# Designing a minibinder against a TfoX N-terminal domain-containing protein

Our target was a TfoX N-terminal domain-containing protein from Anaerolineae.

Target sequence: MIHNDIVEDLEVVLRVALSQVAPDAVLMTKRMFGGAGFFVYGKIFAAWFRNDRLSLKLSEIDREYLLSLDDTAQSMMSAYIDVPTAWLTDPDALAPWLERSLAYSVKGK

Starting minibinder, 92 residues: NNNKKKKKNLEKKIEELDKIIEKYMKKHEKSGKKDEDLEEVIEELMELKAEVDDSVDVDEVEKKFEKLVEKIMKKFKDPELYKKLKKLMGQQ

The predicted pose of the binder on its target:
């Protein structure tokens, strides 16, 4: 079987890491703008903007910190940062940042 | 009743707006300039697409769509975009 859909791969990555920090959250994926948005509780917290990266919606302080790390980048959307690609196979690394993203996107406004 | 037909029509209009905005996103990517108005529109459209799937009140979602289109027409002062959006709304 050939896997050629990055959105489905990112869904799996997100569900595994979300189970660690928000086990009752239900992930909803919507394809949009030639990319995809990822939602919990009706709020977008993560996206794929047609590259090989997962972007997280984060506070300004958290975005500044991530940009100081290797293999991160400012997304085309100001509130989003492309996370390190190594995190896509490391749920322990990704999960705390999903928690920060949810706090910002859902509750921490 | 008419809700099923309204929902299909609204979904079609939202997909058309999605395609129009995608073109402007690609231009924004190339420019490298921050565009807060475009980013706001993108965020609102993302949320609207999620709402239409679960909507019991199609009229409320349609009102949000219409307000979003009006916002785009006022903020982006682009004659080509204005024409496309007027066609989308059925206003010529």
């Amino acid at each position: 079987m050939i896997h050629n859909d990055i959105v489905e791969d990112l869904e799996v990555v997100l569900r595994v890491a979300l189970s660690q920090v928000a086990p009752d959250a239900v992930l909803m994926t919507k394809r949009m703008f030639g990319g995809a948005g990822f939602f919990v509780y009706g709020k977008i917290f993560a996206a794929w903007f047609r590259n090989d990266r997962l972007s997280l919606k984060l506070s300004e302080i958290d975005r500044e910190y991530l940009l100081s790390l290797d293999d991160t980048a400012q997304s085309m959307m100001s509130a989003y940062i492309d996370v390190p690609t190594a995190w896509l196979t490391d749920p322990d690394a990704l999960a705390p940042w999903l928690e920060r993203s949810l706090a910002y996107s859902v509750k921490g406004k | 009743n008419n809700n099923k037909k309204k929902k299909k029509n609204l979904e079609k209009k939202i997909e058309e707006l999605d395609k129009i905005i995608e073109k402007y996103m690609k231009k924004h990517e190339k420019s490298g300039k921050k565009d807060e108005d475009l980013e706001e529109v993108i965020e609102e459209l993302m949320e609207l697409k999620a709402e239409v799937d679960d909507s019991v009140d199609v009229d409320e979602v349609e009102k949000k769509f219409e307000k979003l289109v009006e916002k785009i027409m006022k903020k982006f002062k682009d004659p080509e975009l204005y024409k496309k959006l007027k066609k989308l709304m059925g206003q010529q």

Every structure and binding effect here was computed, and none was measured.

## 1. Glu39Asp

Let's begin on the binder's second helix, with Glu39Asp. The glutamate rested against target Met77 and Ser78 and hydrogen-bonded to the serine's backbone and side chain. In the prediction, shortening it seemed to hurt binding. Aspartate kept the hydrogen bonds but lost the packing, and binder Lys26 left target Arg50. Those losses may have mattered in this particular background, and the starting sequence remained the running best.

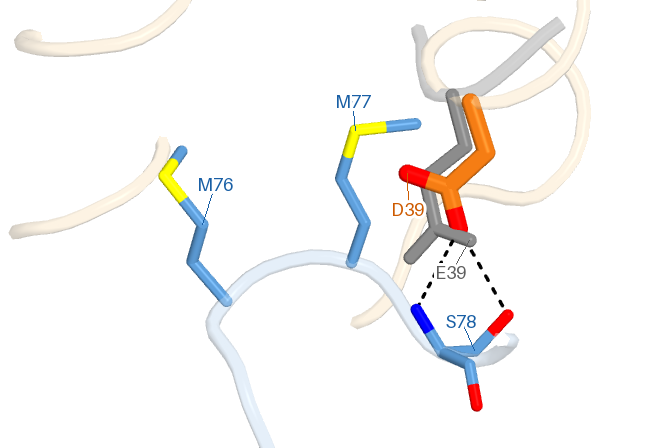
Glu39Asp beside target Met76, Met77 and Ser78, with the old side chain gray, the new one orange and target residues blue. Here and below, any dashes link polar atoms that lie close in one sampled model; the text goes by what most predictions agree on, which may be fewer bonds.

## 2. Met46Glu

Met46Glu changed a second-helix residue nestled among target Met32, Phe33, Ile44 and Phe49. Of the two designs, the better predicted binder was the running best, by far. The variant could not be placed reliably on the target, probably because burying a charge among hydrophobic side chains is costly.

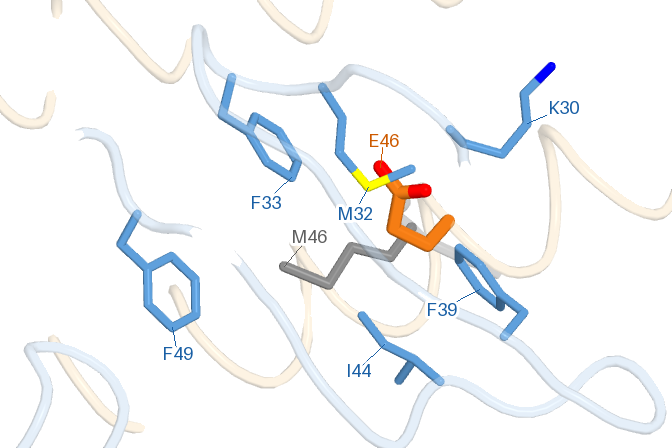
Met46Glu, laid onto the earlier pose, among target Met32, Phe33, Ile44 and Phe49.

## 3. Glu22Ile

Over on the first helix, Glu22Ile replaced a glutamate that leaned on target Phe33. The computed effect on binding was unfavorable. Isoleucine still touched the ring, but binder Met25 no longer did, and target Arg50 lost its contact with binder Lys26 and its salt bridge to binder Glu29. Perhaps the branched side chain unsettled its neighbors along the helix.

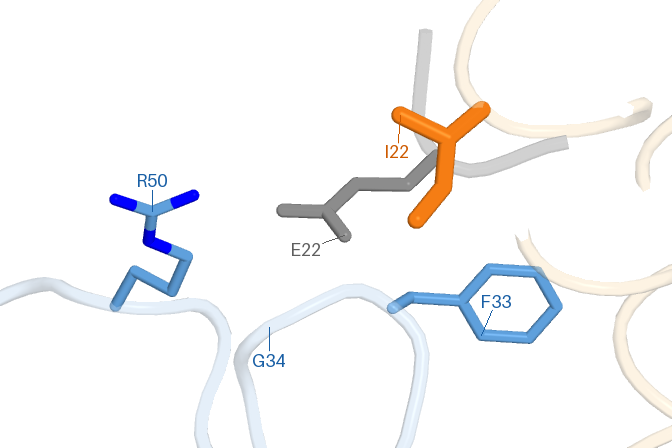
Glu22Ile near target Phe33, Gly34 and Arg50.

## 4. Asn2Leu, Glu43Gln and Ala50Gly

Next, Asn2Leu, Glu43Gln and Ala50Gly came together. Asn2 had no lasting target contact, and Ala50 lay against target Phe39. Glu43 formed a salt bridge with target Lys57, touched Met77 and hydrogen-bonded to Tyr80. As modelled, this design seemed likely to bind more tightly than the running best, so all three mutations were carried forward.

Leu2 stayed clear of the target, Gln43 kept only the bond to Tyr80, and Gly50 just grazed target Phe39 and Gly42. Meanwhile binder Glu47 took over the Lys57 salt bridge and Met46 reached target Tyr80, although Lys26 and Glu29 lost their packing against target Arg50 and Met76, respectively. The second helix may have settled more comfortably, but we can't credit any one mutation.

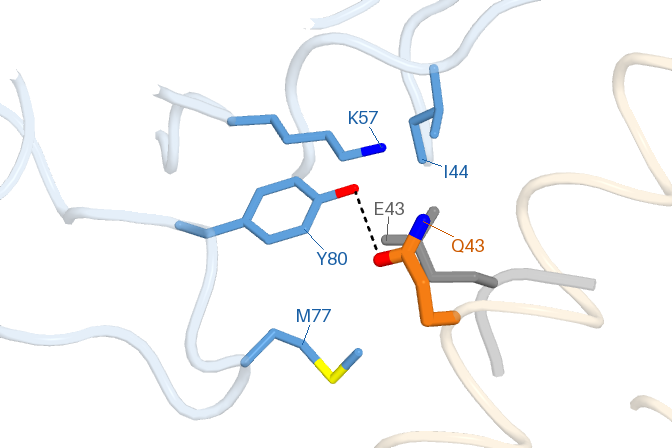
Glu43Gln with target Ile44, Lys57, Met77 and Tyr80.

## 5. Glu22Phe, Leu45Val and Met46Gln

Glu22Phe, Leu45Val and Met46Gln all altered residues touching target Phe33, and Met46 also met target Met32, Ile44 and Tyr80. The design's affinity was estimated to be far lower than that of the running best. No dependable bound structure emerged. A polar glutamine in the hydrophobic patch was one plausible cause, though either companion mutation could have contributed.

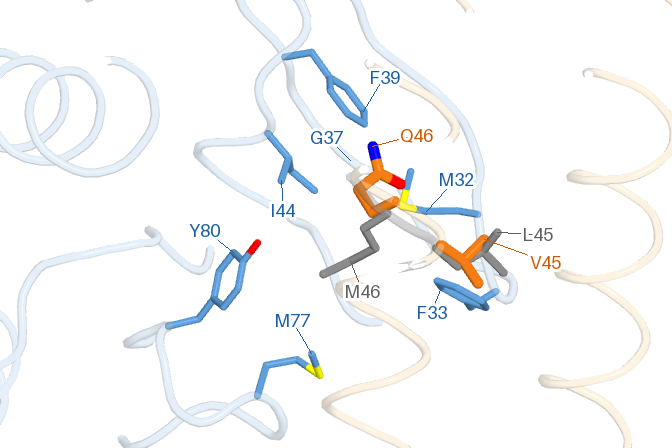
Met46Gln and Leu45Val, laid onto the earlier pose, near target Met32, Phe33, Ile44 and Tyr80.

## 6. Asp18Val and Asp53Gln

Asp18Val and Asp53Gln each removed a negative charge. On the first helix, Asp18 lay against target Met32 and Phe33 and hydrogen-bonded to the Phe33 backbone. On the second, Asp53 touched target Lys30 and formed a salt bridge with it. The pair appeared to compromise predicted binding severely. The binder's position became uncertain, possibly because valine's side chain cannot hydrogen-bond and glutamine cannot form a salt bridge.

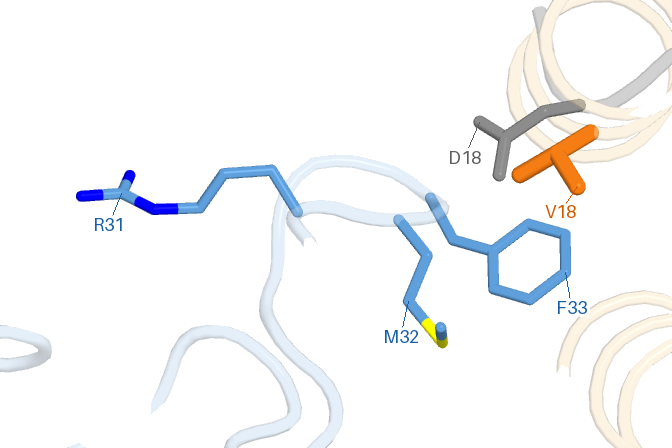
Asp18Val, laid onto the earlier pose, beside target Arg31, Met32 and Phe33.

## 7. Asp18Ile

Now take position 18 alone. Asp18Ile removed the same aspartate from its seat against target Met32 and the Phe33 backbone. This seemed to hurt predicted binding badly. Again there was no trustworthy complex, which suggested that hydrophobic bulk could not stand in for the hydrogen bond. A backbone group shielded from water generally needs a polar partner.

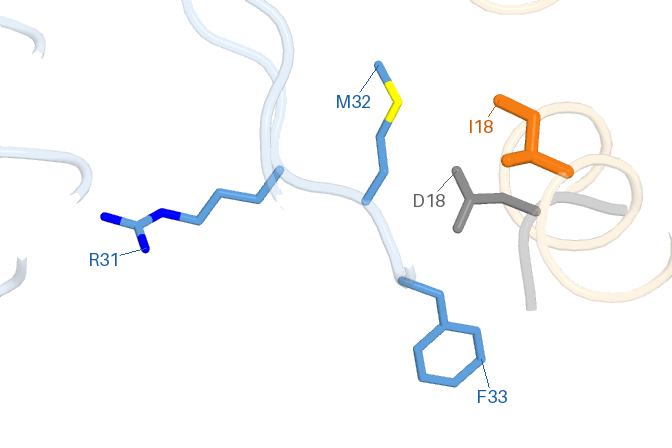
Asp18Ile beside target Arg31, Met32 and Phe33.

## 8. Asp54Val

Farther along the second helix, Asp54Val changed a residue lying against target Gly42. Of the two designs, the better predicted binder was the variant, which became the running best. Valine kept the Gly42 contact, and binder Met46 regained its contact with target Phe49. Glycine offers no charge to pair with, so a nonpolar neighbor may have been easier to bury there.

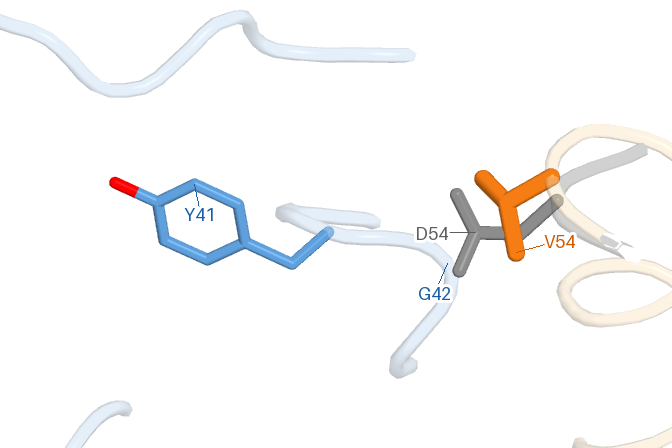
Asp54Val next to target Tyr41 and Gly42.

## 9. Asp18Glu and Glu39Lys

Asp18Glu lengthened the residue bonded to the target's Phe33 backbone, while Glu39Lys reversed the charge of the one holding target Ser78. The computed effect on binding was unfavorable. Glu18 preserved the aspartate's contacts. Lys39 still touched target Met77, but traded Ser78 for a hydrogen bond to the Met76 backbone. That trade, or the extra length at 18, may have outweighed new contacts from binder Glu22 to the Phe33 backbone and from Val54 to target Tyr41.

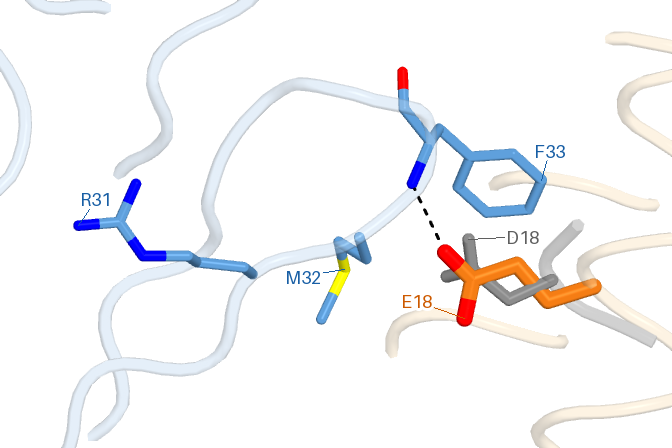
Asp18Glu with target Arg31, Met32 and Phe33.

## 10. Glu39Phe and Asp53Tyr

What about aromatic rings? Glu39Phe replaced the partner of target Met77 and Ser78, and Asp53Tyr replaced a residue that touched target Met28 and paired with Lys30. This design was expected to bind much less tightly than the running best. Phe39 lay on target Met76 and Met77, and Tyr53 on Met28, but the Ser78 hydrogen bonds and Lys30 salt bridge were gone. Packing apparently did not make up for them.

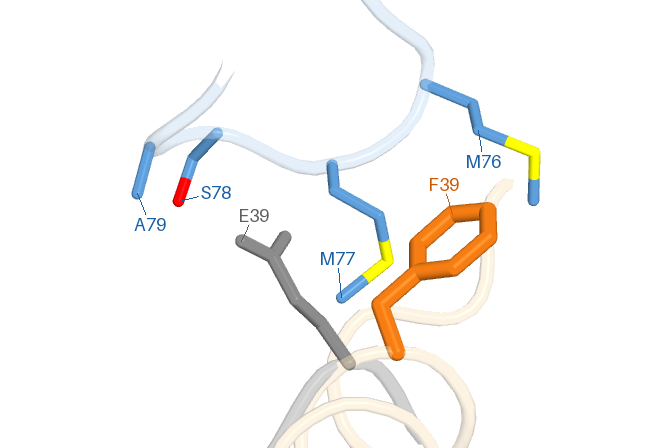
Glu39Phe alongside target Met76, Met77, Ser78 and Ala79.

## 11. Ile42Met and Lys49Phe

Ile42Met and Lys49Phe both fell on the second helix. Ile42 touched target Phe33 and Met77, while Lys49 touched target Met32 and hydrogen-bonded to the Arg31 backbone. Affinity was estimated to be higher than that of the running best, and both mutations were kept.

Met42 had the same partners as the isoleucine. The binder's new Phe49 gave up the hydrogen bond and spread across target Lys30, Met32 and Phe39. A ring may have covered that largely nonpolar surface better, and flexible methionine may have fitted more snugly, but neither was tested alone.

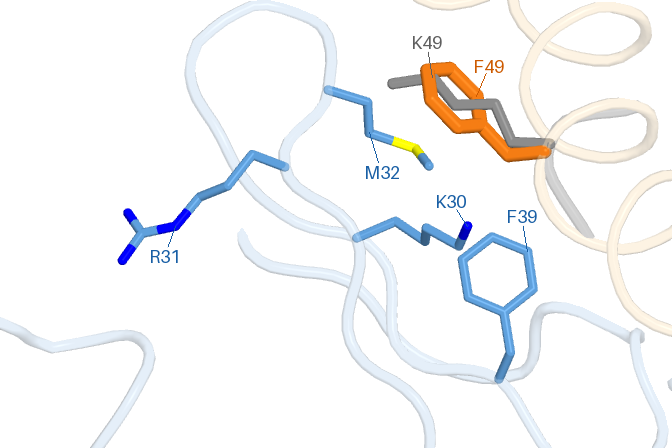
Binder Lys49Phe among target Lys30, Arg31, Met32 and Phe39.

## 12. Asp18Asn and Ile21Lys

Back on the first helix came Asp18Asn and Ile21Lys. Both original residues touched target Phe33, with Asp18 also bonding to its backbone and meeting Met32. The pair appeared to weaken predicted binding sharply. Asn18 kept the hydrogen bond and the Met32 contact but no longer packed against Phe33, and binder Glu47 lost its bridge to target Lys57. Lys21 still touched Phe33, so a charge beside the ring may have hurt, as may the weaker acceptor at 18.

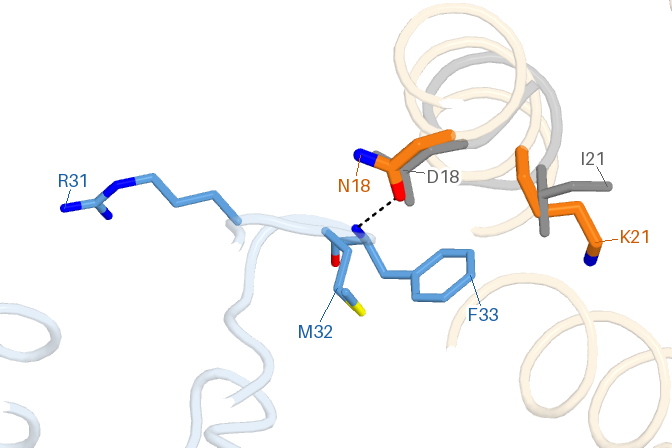
Asp18Asn and Ile21Lys near target Arg31, Met32 and Phe33.

## 13. Glu22Asp and Glu47Asp

Glu22Asp and Glu47Asp shortened two acidic side chains. By now Glu22 touched target Phe33 and hydrogen-bonded to the Gly34 backbone, while Glu47 paired with target Lys57. The changes seemed not to matter for predicted binding, and were not kept. Asp22 stayed on Phe33 and exchanged the Gly34 bond for a salt bridge to target Arg50. Asp47 only brushed target Ile44 and Lys57, while binder Gln43 gained a hydrogen bond to target Tyr80. Gains and losses may have cancelled.

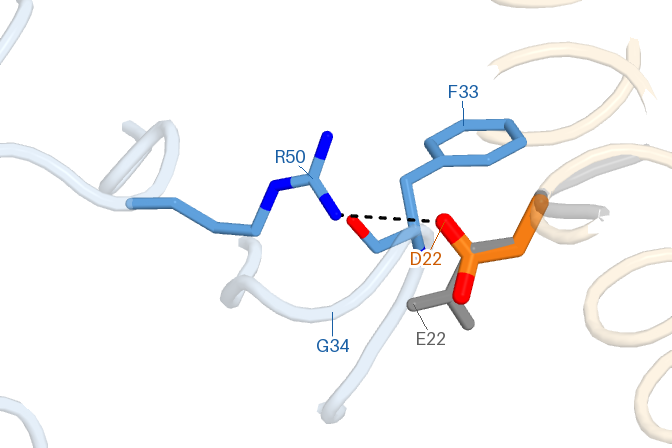
Glu22Asp with target Phe33, Gly34 and Arg50.

## 14. Leu45Val

Leu45Val trimmed a single carbon from a second-helix residue resting on target Phe33. Between this design and the running best, the prediction strongly favored the running best. Valine still reached Phe33, but the binder shifted. Despite some new contacts, including binder Phe49 with Phe33, Asp18 lost both its packing and its backbone hydrogen bond. Leucine's reach and shape probably helped keep both helices correctly seated.

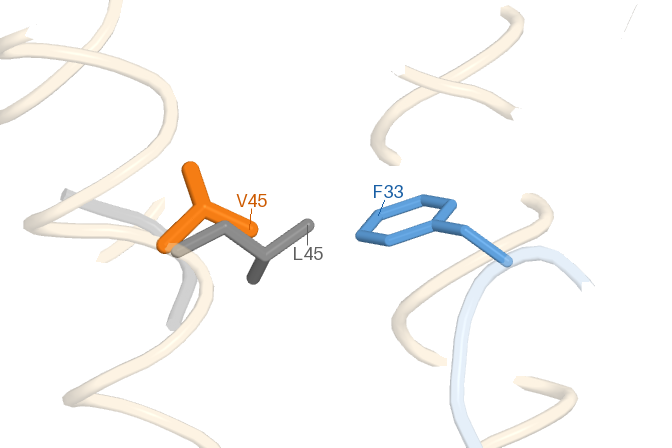
Leu45Val beside target Phe33.

## 15. Glu22Asp, Glu39Asp and Gln92Asn

This design combined Glu22Asp, Glu39Asp and Gln92Asn. Glu22 contacted target Phe33 and Gly34, Glu39 held target Met77 and Ser78, and the terminal Gln92 had no regular partner. The computed effect on binding was essentially nil, so the running best stood. Asp22 kept only Phe33, Asp39 kept only the Ser78 hydrogen bonds, and binder Met25 picked up target Met76. What survived was apparently enough.

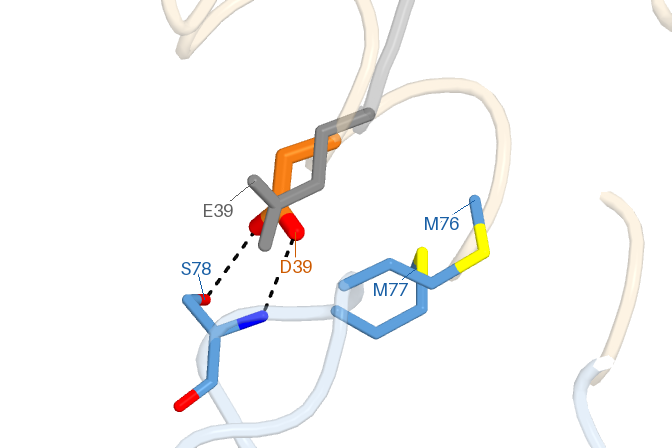
Glu39Asp near target Met76, Met77 and Ser78.

## 16. Glu39Asp

Then Glu39Asp returned by itself, again shortening the residue that faced target Met77 and Ser78. Taken alone, it was expected to bind about as tightly as the running best, and it was not adopted. Aspartate kept the hydrogen bonds and packed against Ser78, though it lost Met77 and binder Asp53 left target Met28. Recall that this mutation was unfavorable in the starting sequence, so its cost seemed to depend on the surrounding interface.

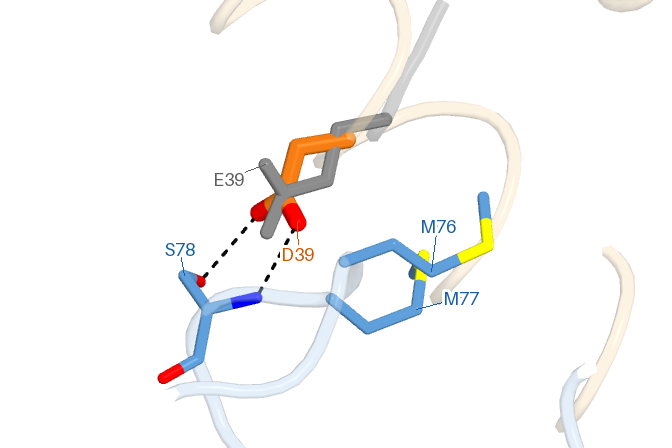
Glu39Asp facing target Met76, Met77 and Ser78.

## 17. Lys26Asp, Met46Thr and Val54Asp

Here we had Lys26Asp, Met46Thr and Val54Asp. Lys26 sat near the like charge of target Arg50, and Val54 lay on target Gly42. Met46 spanned target Met32, Phe33, Ile44, Phe49 and Tyr80. Estimated affinity was lower than that of the running best.

Asp26 formed a salt bridge with Arg50, and Asp54 still touched Gly42. Thr46, however, reached only target Met32, Phe39 and Ile44, and binder Glu47 lost its bridge to target Lys57. The new charge pair probably could not offset a smaller side chain at 46 together with the reversal of the earlier gain at 54.

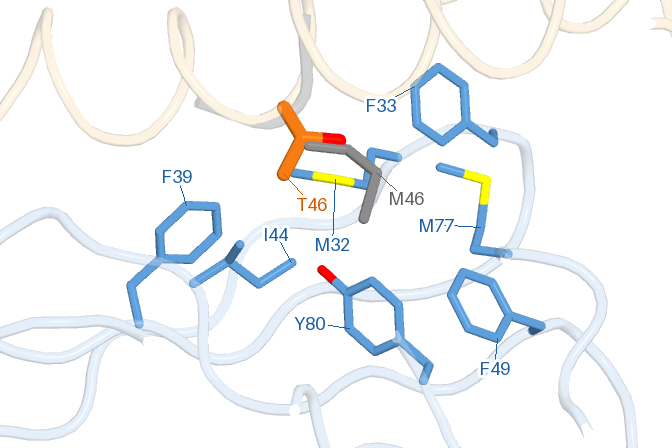
Met46Thr among target Met32, Phe33, Phe39, Ile44, Phe49 and Tyr80.

## 18. Glu22Thr, Met42Lys and Glu47Gln

Consider Glu22Thr, Met42Lys and Glu47Gln. Glu22 contacted target Phe33 and Gly34, Met42 lay against target Phe33 and Met77, and Glu47 paired with target Lys57. Together the mutations appeared to compromise predicted binding heavily. Thr22 scarcely reached its old partners, Gln47 made no lasting contact, and binder Ile21 came away from Phe33. Lys42 kept the methionine's neighbors, but brought a charge into hydrophobic surroundings, which likely added to the damage.

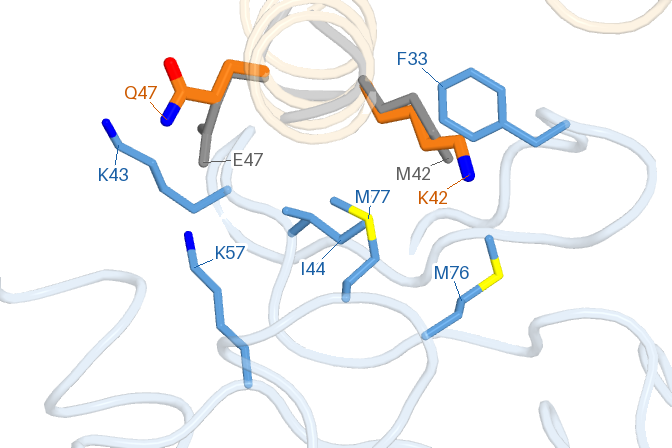
Met42Lys and Glu47Gln with target Phe33, Ile44, Lys57 and Met77.

## What the predictions favored

The best design overall was design 11, predicted to bind far better than the start. It carried Asn2Leu, Ile42Met, Glu43Gln, Lys49Phe, Ala50Gly and Asp54Val.

Final sequence: NLNKKKKKNLEKKIEELDKIIEKYMKKHEKSGKKDEDLEEVMQELMELFGEVDVSVDVDEVEKKFEKLVEKIMKKFKDPELYKKLKKLMGQQ

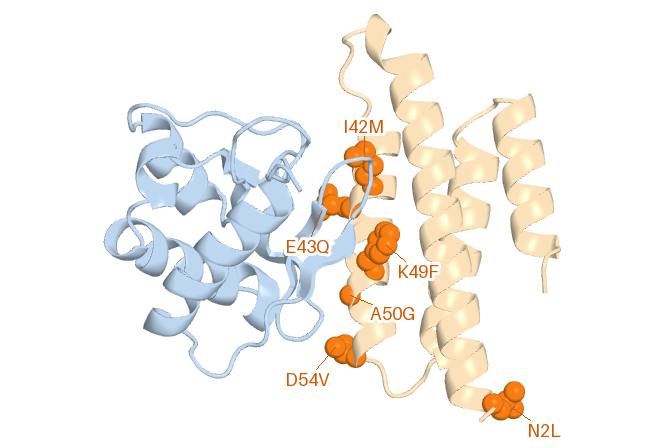
The whole final complex, with the target pale blue, the binder pale orange and side chains that differ from the start as orange spheres.

So what did this target want? The predictions favored a hydrophobic cradle around target Phe33, built from binder Ile21, Met25, Met42, Leu45 and Met46. They preferred leucine to valine at 45, and a long nonpolar side chain at 46. Farther along, they favored valine at 54 against target Gly42. Binder Phe49 and Gly50 also belonged to improved designs, though each arrived with other mutations.

Around that core, they favored polar partners: aspartate at 18 for the target's Phe33 backbone, and an acid at 39 for target Ser78, with either length serving in the final background. Binder Asp53 and Glu47 paired with target Lys30 and Lys57, although one design lost the latter bridge at no net predicted cost. Position 22 accepted either acid.

The clearest things to avoid were a charge at 46, a hydrophobic replacement at 18 and a shorter side chain at 45. Less certainly, since these came in combinations, the predictions also disfavored lysine at 21 or 42 and aromatic rings in place of the acids at 39 and 53.